Tuning a nanobody against an R3H domain-containing protein

The target is an R3H domain-containing protein from Pasteurellaceae, possibly just one domain of it: MNKALSVMTELSRLPISTQRRFIHEIAREFSQGKIPLHSSILPRYDELNHNEKRTFYFVLMEHMEKDDVGRSLIK

The starting nanobody, numbered sequentially along its chain, is: QVQLQESGGGLVQAGGSLRLSCAASERLSSIEYVGWFRQAPGREREFLAQIQLRDGSTYYAESVKDRTTISRDNAKNTVYLEMNNLNADDTGIYFCAALVRRPSRGGRLVAYWGQGTQVTVSS

The two are predicted to dock like this:
Amino acid sequence: MNKALSVMTELSRLPISTQRRFIHEIAREFSQGKIPLHSSILPRYDELNHNEKRTFYFVLMEHMEKDDVGRSLIK
Amino acid sequence: QVQLQESGGGLVQAGGSLRLSCAASERLSSIEYVGWFRQAPGREREFLAQIQLRDGSTYYAESVKDRTTISRDNAKNTVYLEMNNLNADDTGIYFCAALVRRPSRGGRLVAYWGQGTQVTVSS
């Protein structure tokens, strides 16, 4: 089972405004050189280890590039 | 748009080493982070190493940190991955990715991925 894909799928099922809030929070922390350890918005994120969280960041930022309106296209 | 091209893959014997290159279409000074990943068939992409280009700081996945080095050459707009003591589990497609701050996105980081280079470790 691909944990990062499963977490992304769960994110894609949240309301769009919630998805945007999560993405903004995560991207902000990463732009400060940090990898957040916890998320109250997406609890499954906490299940990822540090390496999985870094993979998740890079893949998530790719999805944001493909959706200029800020919507997650996690499929 | 940042374009990335990986090179240096191929067939390597177990116990050997690889040195991969990630050539960027922009100056490295315009890129915040470069990461290296790999993907074996049927598995998710696995993070290997990251370099922050502003200050040169690095971070490595624990499983490979003892045999892996990420580095850069600003003059060539290229980031490198070296990995020693290879084994069959290192077989896969190796990707580099760049995180770039885009002013049009309120300074948000955006990721660009290379197309990957195949590394096959024979035993």

All structures and binding outcomes here come from computation rather than measurement.

How does predicted binding shift with Tyr59Phe/Ala111Arg? These binder positions, in CDR2 and CDR3, have no known partners because the starting design has no reliable pose. It shifts downward. The candidate cannot be placed reliably either, so contacts offer no explanation, and the start remains the baseline.

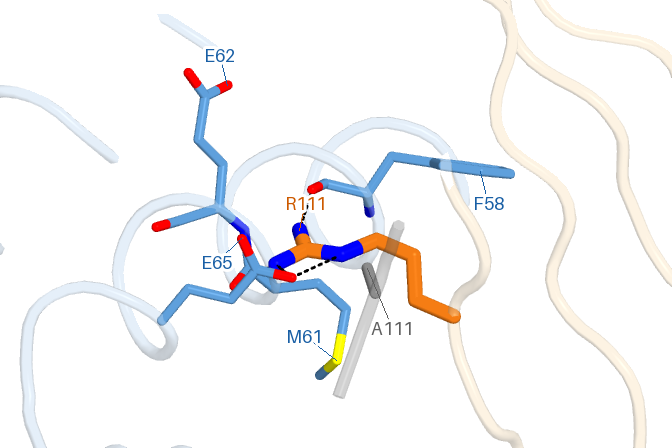
Ala111Arg near the target's Phe58, Met61 and Glu62, with the old side chain gray, the new one orange and target residues blue. Only one of the repeated predictions is pictured each time, with dashes for its possible hydrogen bonds; the discussion ignores those that don't recur across predictions.

Is predicted binding lower or higher after Arg108Ile/Leu109Pro/Ala111Gln, three CDR3 replacements at positions still without defined contacts? Lower. The pose stays uncertain, nothing singles out one replacement, and all three are dropped.

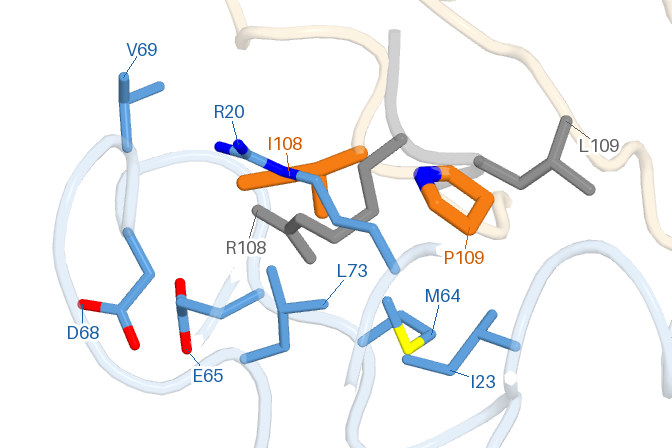
Arg108Ile/Leu109Pro near the target's Ile23, Met64 and Glu65, with the old binder laid onto the new pose.

Would Tyr33Phe, at a CDR1 position with no established partner, make a stronger or weaker candidate? Stronger, the prediction says. A credible pose appears, with the binder's Phe33 against the target's Phe30. Only a hydroxyl has gone, so a purely nonpolar ring probably suits this spot, where a polar group could be costly to bury. This becomes the baseline.

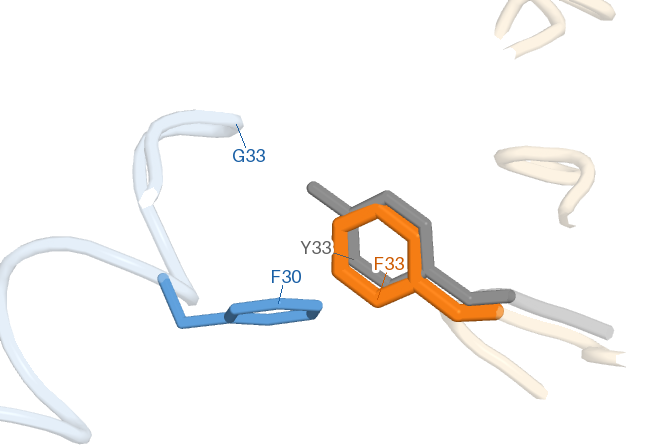
Tyr33Phe beside the target's Phe30 and Gly33.

In CDR3, Leu99 rests against the target's Phe30, Tyr57, Phe58 and Met61, while Ala111 touches Met61 and Glu62 and shares a backbone hydrogen bond with Met61. Any predicted penalty from Leu99Gly/Ala111Gly? Yes, a penalty. Gly111 keeps the hydrogen bond, but both positions lose their packing. The binder's Phe33 picks up the target's Phe58 and Met61, apparently too little to make up for the missing hydrophobic side chains. The baseline stands.

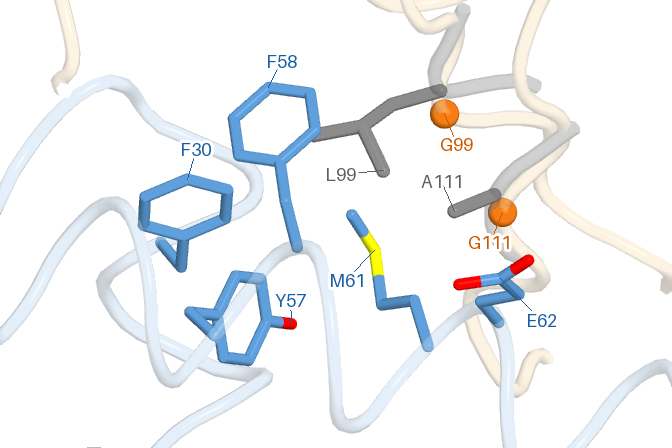
Leu99Gly/Ala111Gly with the target's Phe30, Tyr57, Phe58, Met61 and Glu62.

Leu99Val/Arg101Gln shortens that same leucine and swaps a CDR3 arginine that just grazes the target's Ser31. Which way does modelled binding move? Downward, and the pose becomes uncertain. Valine may be too short to reach the aromatic cluster, though its effect cannot be separated from the glutamine's. Neither is kept.

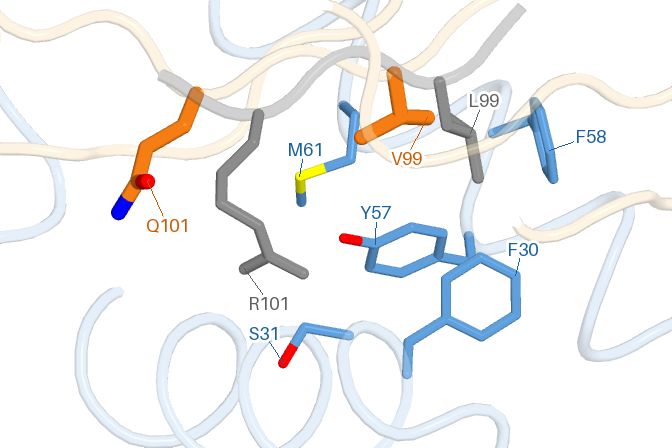
Leu99Val/Arg101Gln with the target's Phe30, Ser31, Tyr57 and Phe58.

Gly35 in CDR1 lightly brushes the target's Phe58, while CDR3's Leu109 and Val110 touch its Ser31 and Glu65, respectively. Is computed binding lower or higher after Gly35Arg/Leu109Met/Val110Pro? Much lower, with no dependable pose. A bulky charge beside Phe58 and a proline constraining the loop are both plausible causes. The baseline is unchanged.

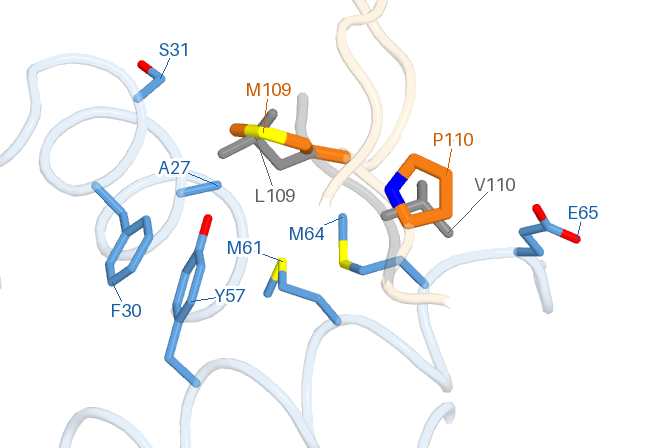
Leu109Met/Val110Pro laid onto the baseline pose, near the target's Ser31, Tyr57 and Glu65.

Phe33 meets the target's Phe30, Leu53 in CDR2 has no lasting contact, and Leu99 sits in the aromatic cluster. Would Phe33Tyr/Leu53Gly/Leu99Ile be stronger or weaker? Weaker, by prediction, so it is set aside. The settled pose disappears, which fits the return of the hydroxyl at position 33, although the other replacements may contribute.

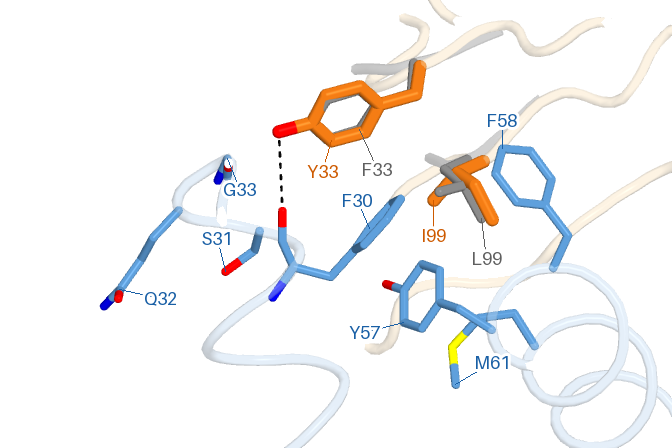
Phe33Tyr/Leu99Ile with the target's Phe30, Tyr57, Phe58 and Met61.

Is there a predicted cost to Leu99Trp alone, replacing the leucine among the target's Phe30, Tyr57, Phe58 and Met61? Yes, a large one, and the binder no longer docks convincingly. Tryptophan is also hydrophobic, so the likely issue is fit: its rigid double ring may be too big for the space. Leucine stays.

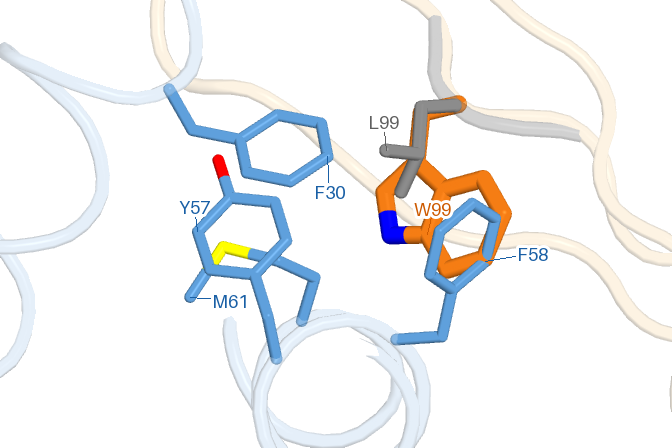
Leu99Trp laid onto the baseline pose, among the target's Phe30, Tyr57, Phe58 and Met61.

How does expected binding shift with Gly35Met, at the glycine that skims the target's Phe58? Sharply downward, leaving no trustworthy pose. Methionine could in principle pack against an aromatic ring, but there may be no room for it here, and it is not adopted.

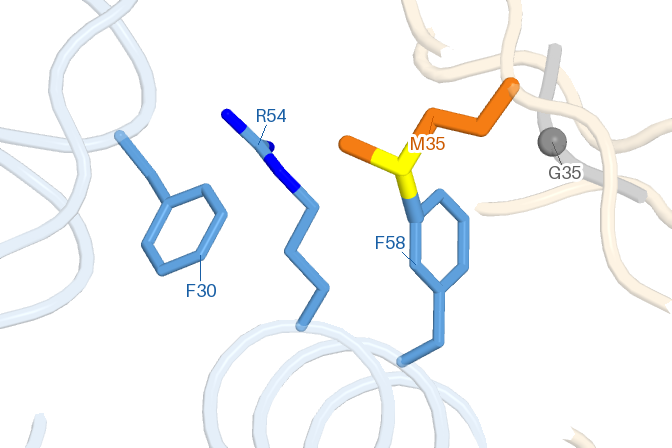
Gly35Met near the target's Phe30, Arg54 and Phe58.

Is predicted binding lower or higher after Gly35Ser, a smaller addition beside the target's Phe58? Far lower, again without a clear pose. With serine and methionine each unfavorable alone, this position probably needs either the empty space or the backbone freedom of glycine. Gly35 stays.

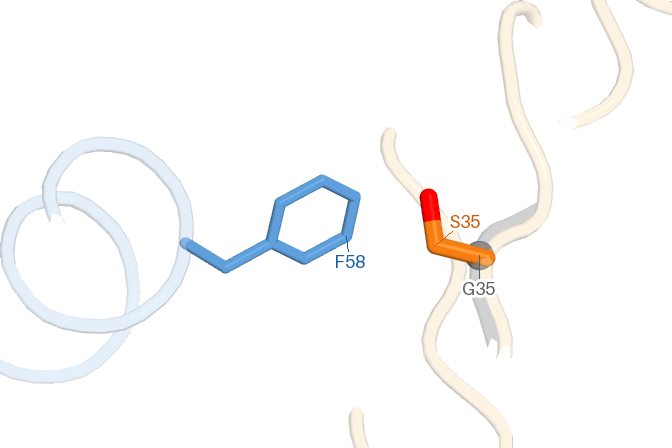
Gly35Ser next to the target's Phe58.

In CDR3, Gly107 has no regular partner, Val110 touches the target's Glu65, and Ala111 lies against its Met61 and Glu62. Would Gly107Leu/Val110Thr/Ala111Glu be stronger or weaker? Much weaker in the model, which finds no firm pose. Repulsion between the new glutamate and the target's Glu62 is one possible reason. None of the three carries forward.

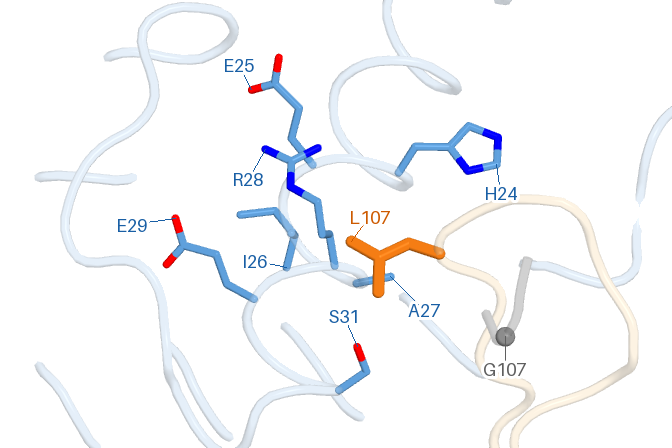
Gly107Leu laid onto the baseline pose, near the target's His24, Ala27, Arg28 and Ser31.

Tyr59 leans on the target's Arg54, CDR3's Arg105 has no stable contact, and Ala111 adjoins the target's Met61 and Glu62. Any computed penalty from Tyr59Leu/Arg105His/Ala111Ile? Yes, a heavy one, and the pose is lost. Isoleucine may crowd the backbone hydrogen bond at position 111, or the tyrosine ring may be missed. The baseline holds.

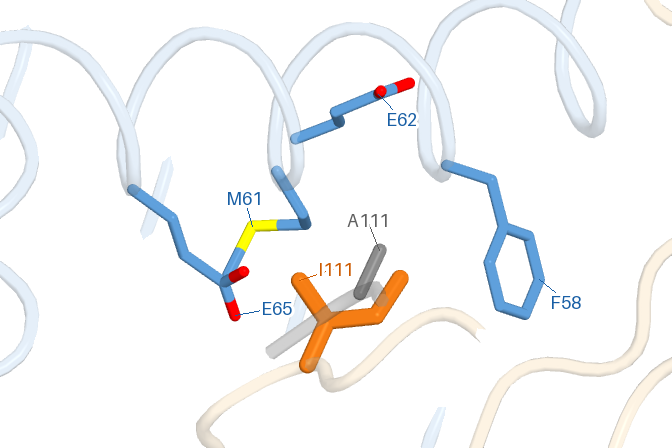
Ala111Ile with the target's Phe58, Met61, Glu62 and Glu65.

Gln52 in CDR2 grazes the target's Gly33, while CDR3's Ala97 and Arg108 touch its Phe58 and Met64, respectively. How does predicted binding shift with Gln52Glu/Ala97Val/Arg108Ser? Steeply downward, with no convincing placement. Valine might be too bulky against Phe58, but the blame cannot be divided, and the candidate is discarded.

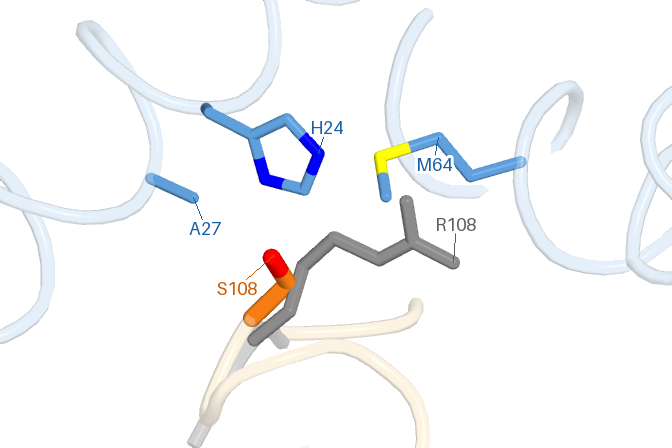
Arg108Ser near the target's His24, Ala27 and Met64.

Is modelled binding lower or higher after Arg108Val/Val110Ile, at the residues touching the target's Met64 and Glu65? Higher. Val108 now meets the target's Ala27, and Ile110 reaches Ile74 as well as Glu65. The binder's Arg101 gains a hydrogen bond to the backbone of the target's Ser31, although Leu99 loses touch with Met61. Added nonpolar packing probably helps, but the credit belongs to the pair, which enters the baseline.

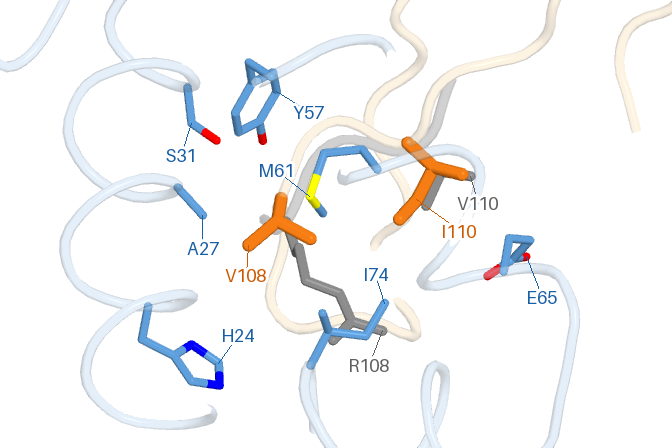
Arg108Val/Val110Ile with the target's Ala27, Met61, Glu65 and Ile74.

Arg105 now forms a salt bridge with the target's Glu65 and touches its Ile74 and like-charged Arg71. Gly107 skims the target's Ser31, and Ala111 contacts its Phe58, Met61 and Glu62. Would Arg105Gln/Gly107Gln/Ala111Tyr be stronger or weaker? Far weaker, the computation suggests, with no secure pose. Enlarging two small residues may crowd the interface, and glutamine cannot form the salt bridge. The baseline remains.

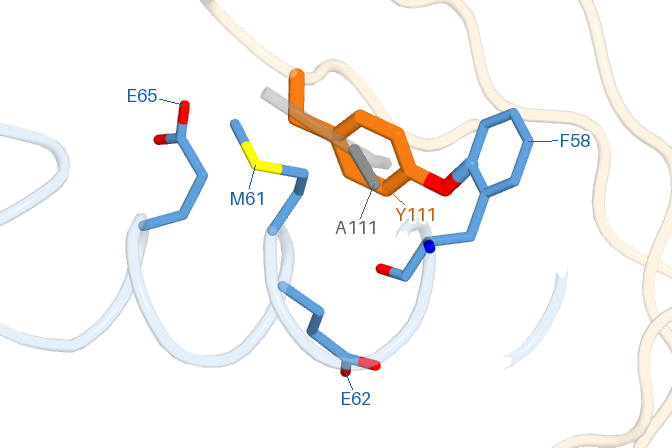
Ala111Tyr with the target's Phe58, Met61, Glu62 and Glu65.

Ala97 sits against the target's Phe58, while Leu109 touches its Ser31 and Tyr57 and makes a backbone hydrogen bond to that tyrosine. Any expected penalty from Ala97Leu/Leu109Tyr? Yes, a severe one, and the docking turns unreliable. Both replacements add bulk where the surfaces already meet, so crowding is a reasonable guess. Both are dropped.

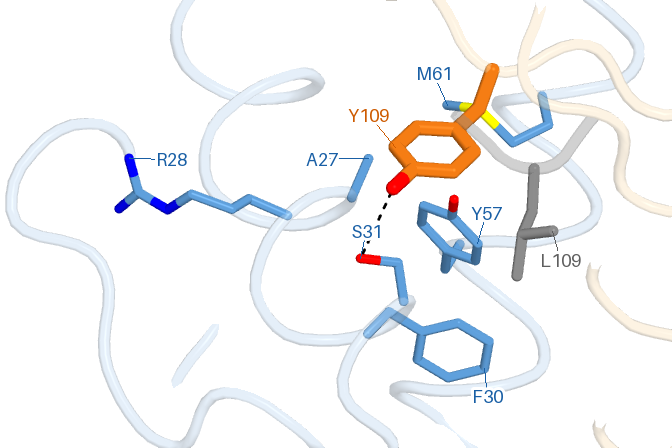
Leu109Tyr near the target's Ala27, Phe30, Ser31 and Tyr57.

Tyr59 contacts the target's Arg54, Leu99 its Tyr57 and Phe58, and Ile110 its Glu65 and Ile74. How does computed binding shift with Tyr59Trp/Leu99Gln/Ile110Tyr? Far downward, with no well-defined pose. A polar amide is probably a poor substitute for leucine among aromatic rings, though the two larger side chains could also interfere. The baseline is retained.

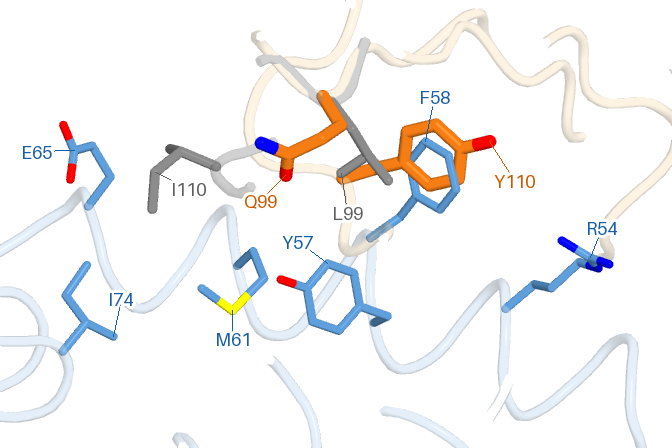
Leu99Gln/Ile110Tyr laid onto the baseline pose, with the target's Tyr57, Phe58, Glu65 and Ile74.

Gln52 and CDR3's Gly106 have no persistent contacts, while Leu109 lies against the target's Ser31 and Tyr57. Is predicted binding lower or higher after Gln52Lys/Gly106Glu/Leu109Pro? Much higher. Lys52 hydrogen bonds to the backbone of the target's Ser31, Glu106 rests on its His24, and Pro109 nestles against its Tyr57 and Met61. The binder's Phe33 and Leu99 both regain the target's Phe30, while Arg105 gives up its salt bridge and Arg101 its hydrogen bond.

The new anchors, perhaps with proline stiffening the loop, seem to outweigh those losses. No single replacement can take the credit, and Leu109Pro also appeared in an earlier losing candidate, so its value may depend on context. All three are kept.

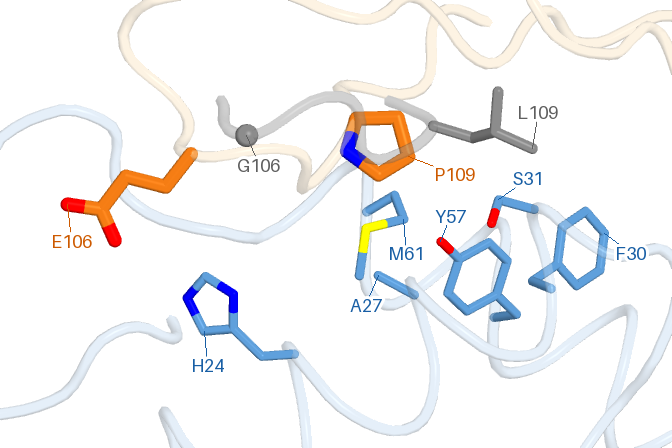
Gly106Glu/Leu109Pro with the target's His24, Ala27, Tyr57 and Met61.

That candidate is the best overall. It carries Tyr33Phe/Gln52Lys/Gly106Glu/Arg108Val/Leu109Pro/Val110Ile, has a confidently modelled interface and is predicted to bind far better than the start: QVQLQESGGGLVQAGGSLRLSCAASERLSSIEFVGWFRQAPGREREFLAQIKLRDGSTYYAESVKDRTTISRDNAKNTVYLEMNNLNADDTGIYFCAALVRRPSREGVPIAYWGQGTQVTVSS

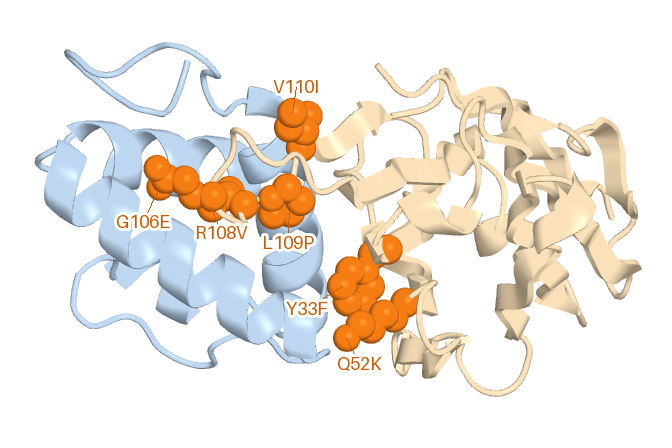
The final complex, with the target pale blue, the binder pale orange and side chains that differ from the start as orange spheres.

The predictions favor well-fitted nonpolar side chains against the target's Phe30, Tyr57, Phe58 and Met61. On the binder, that means phenylalanine rather than tyrosine at 33 and leucine at 99, with Pro109 alongside and Val108 extending the packing to the target's Ile23, His24 and Met64. The framework contributes too: Phe37 and Trp113 touch the target's Phe58, and Phe47 and CDR2's Tyr59 lean on its Arg54.

Polar anchors surround this core, with hydrogen bonds from the binder's Lys52 to the Ser31 backbone, Gln50 to Arg54, Trp113 to Glu62, Glu44 to the Lys3 backbone, and the Ala111 backbone to that of Met61. Glu106 adds contact with the target's His24.

The predictions most clearly disfavor a side chain at binder position 35 and tryptophan at 99. They also lean toward keeping alanine at 97 and 111, since every candidate that enlarged either fared worse, though always alongside other replacements.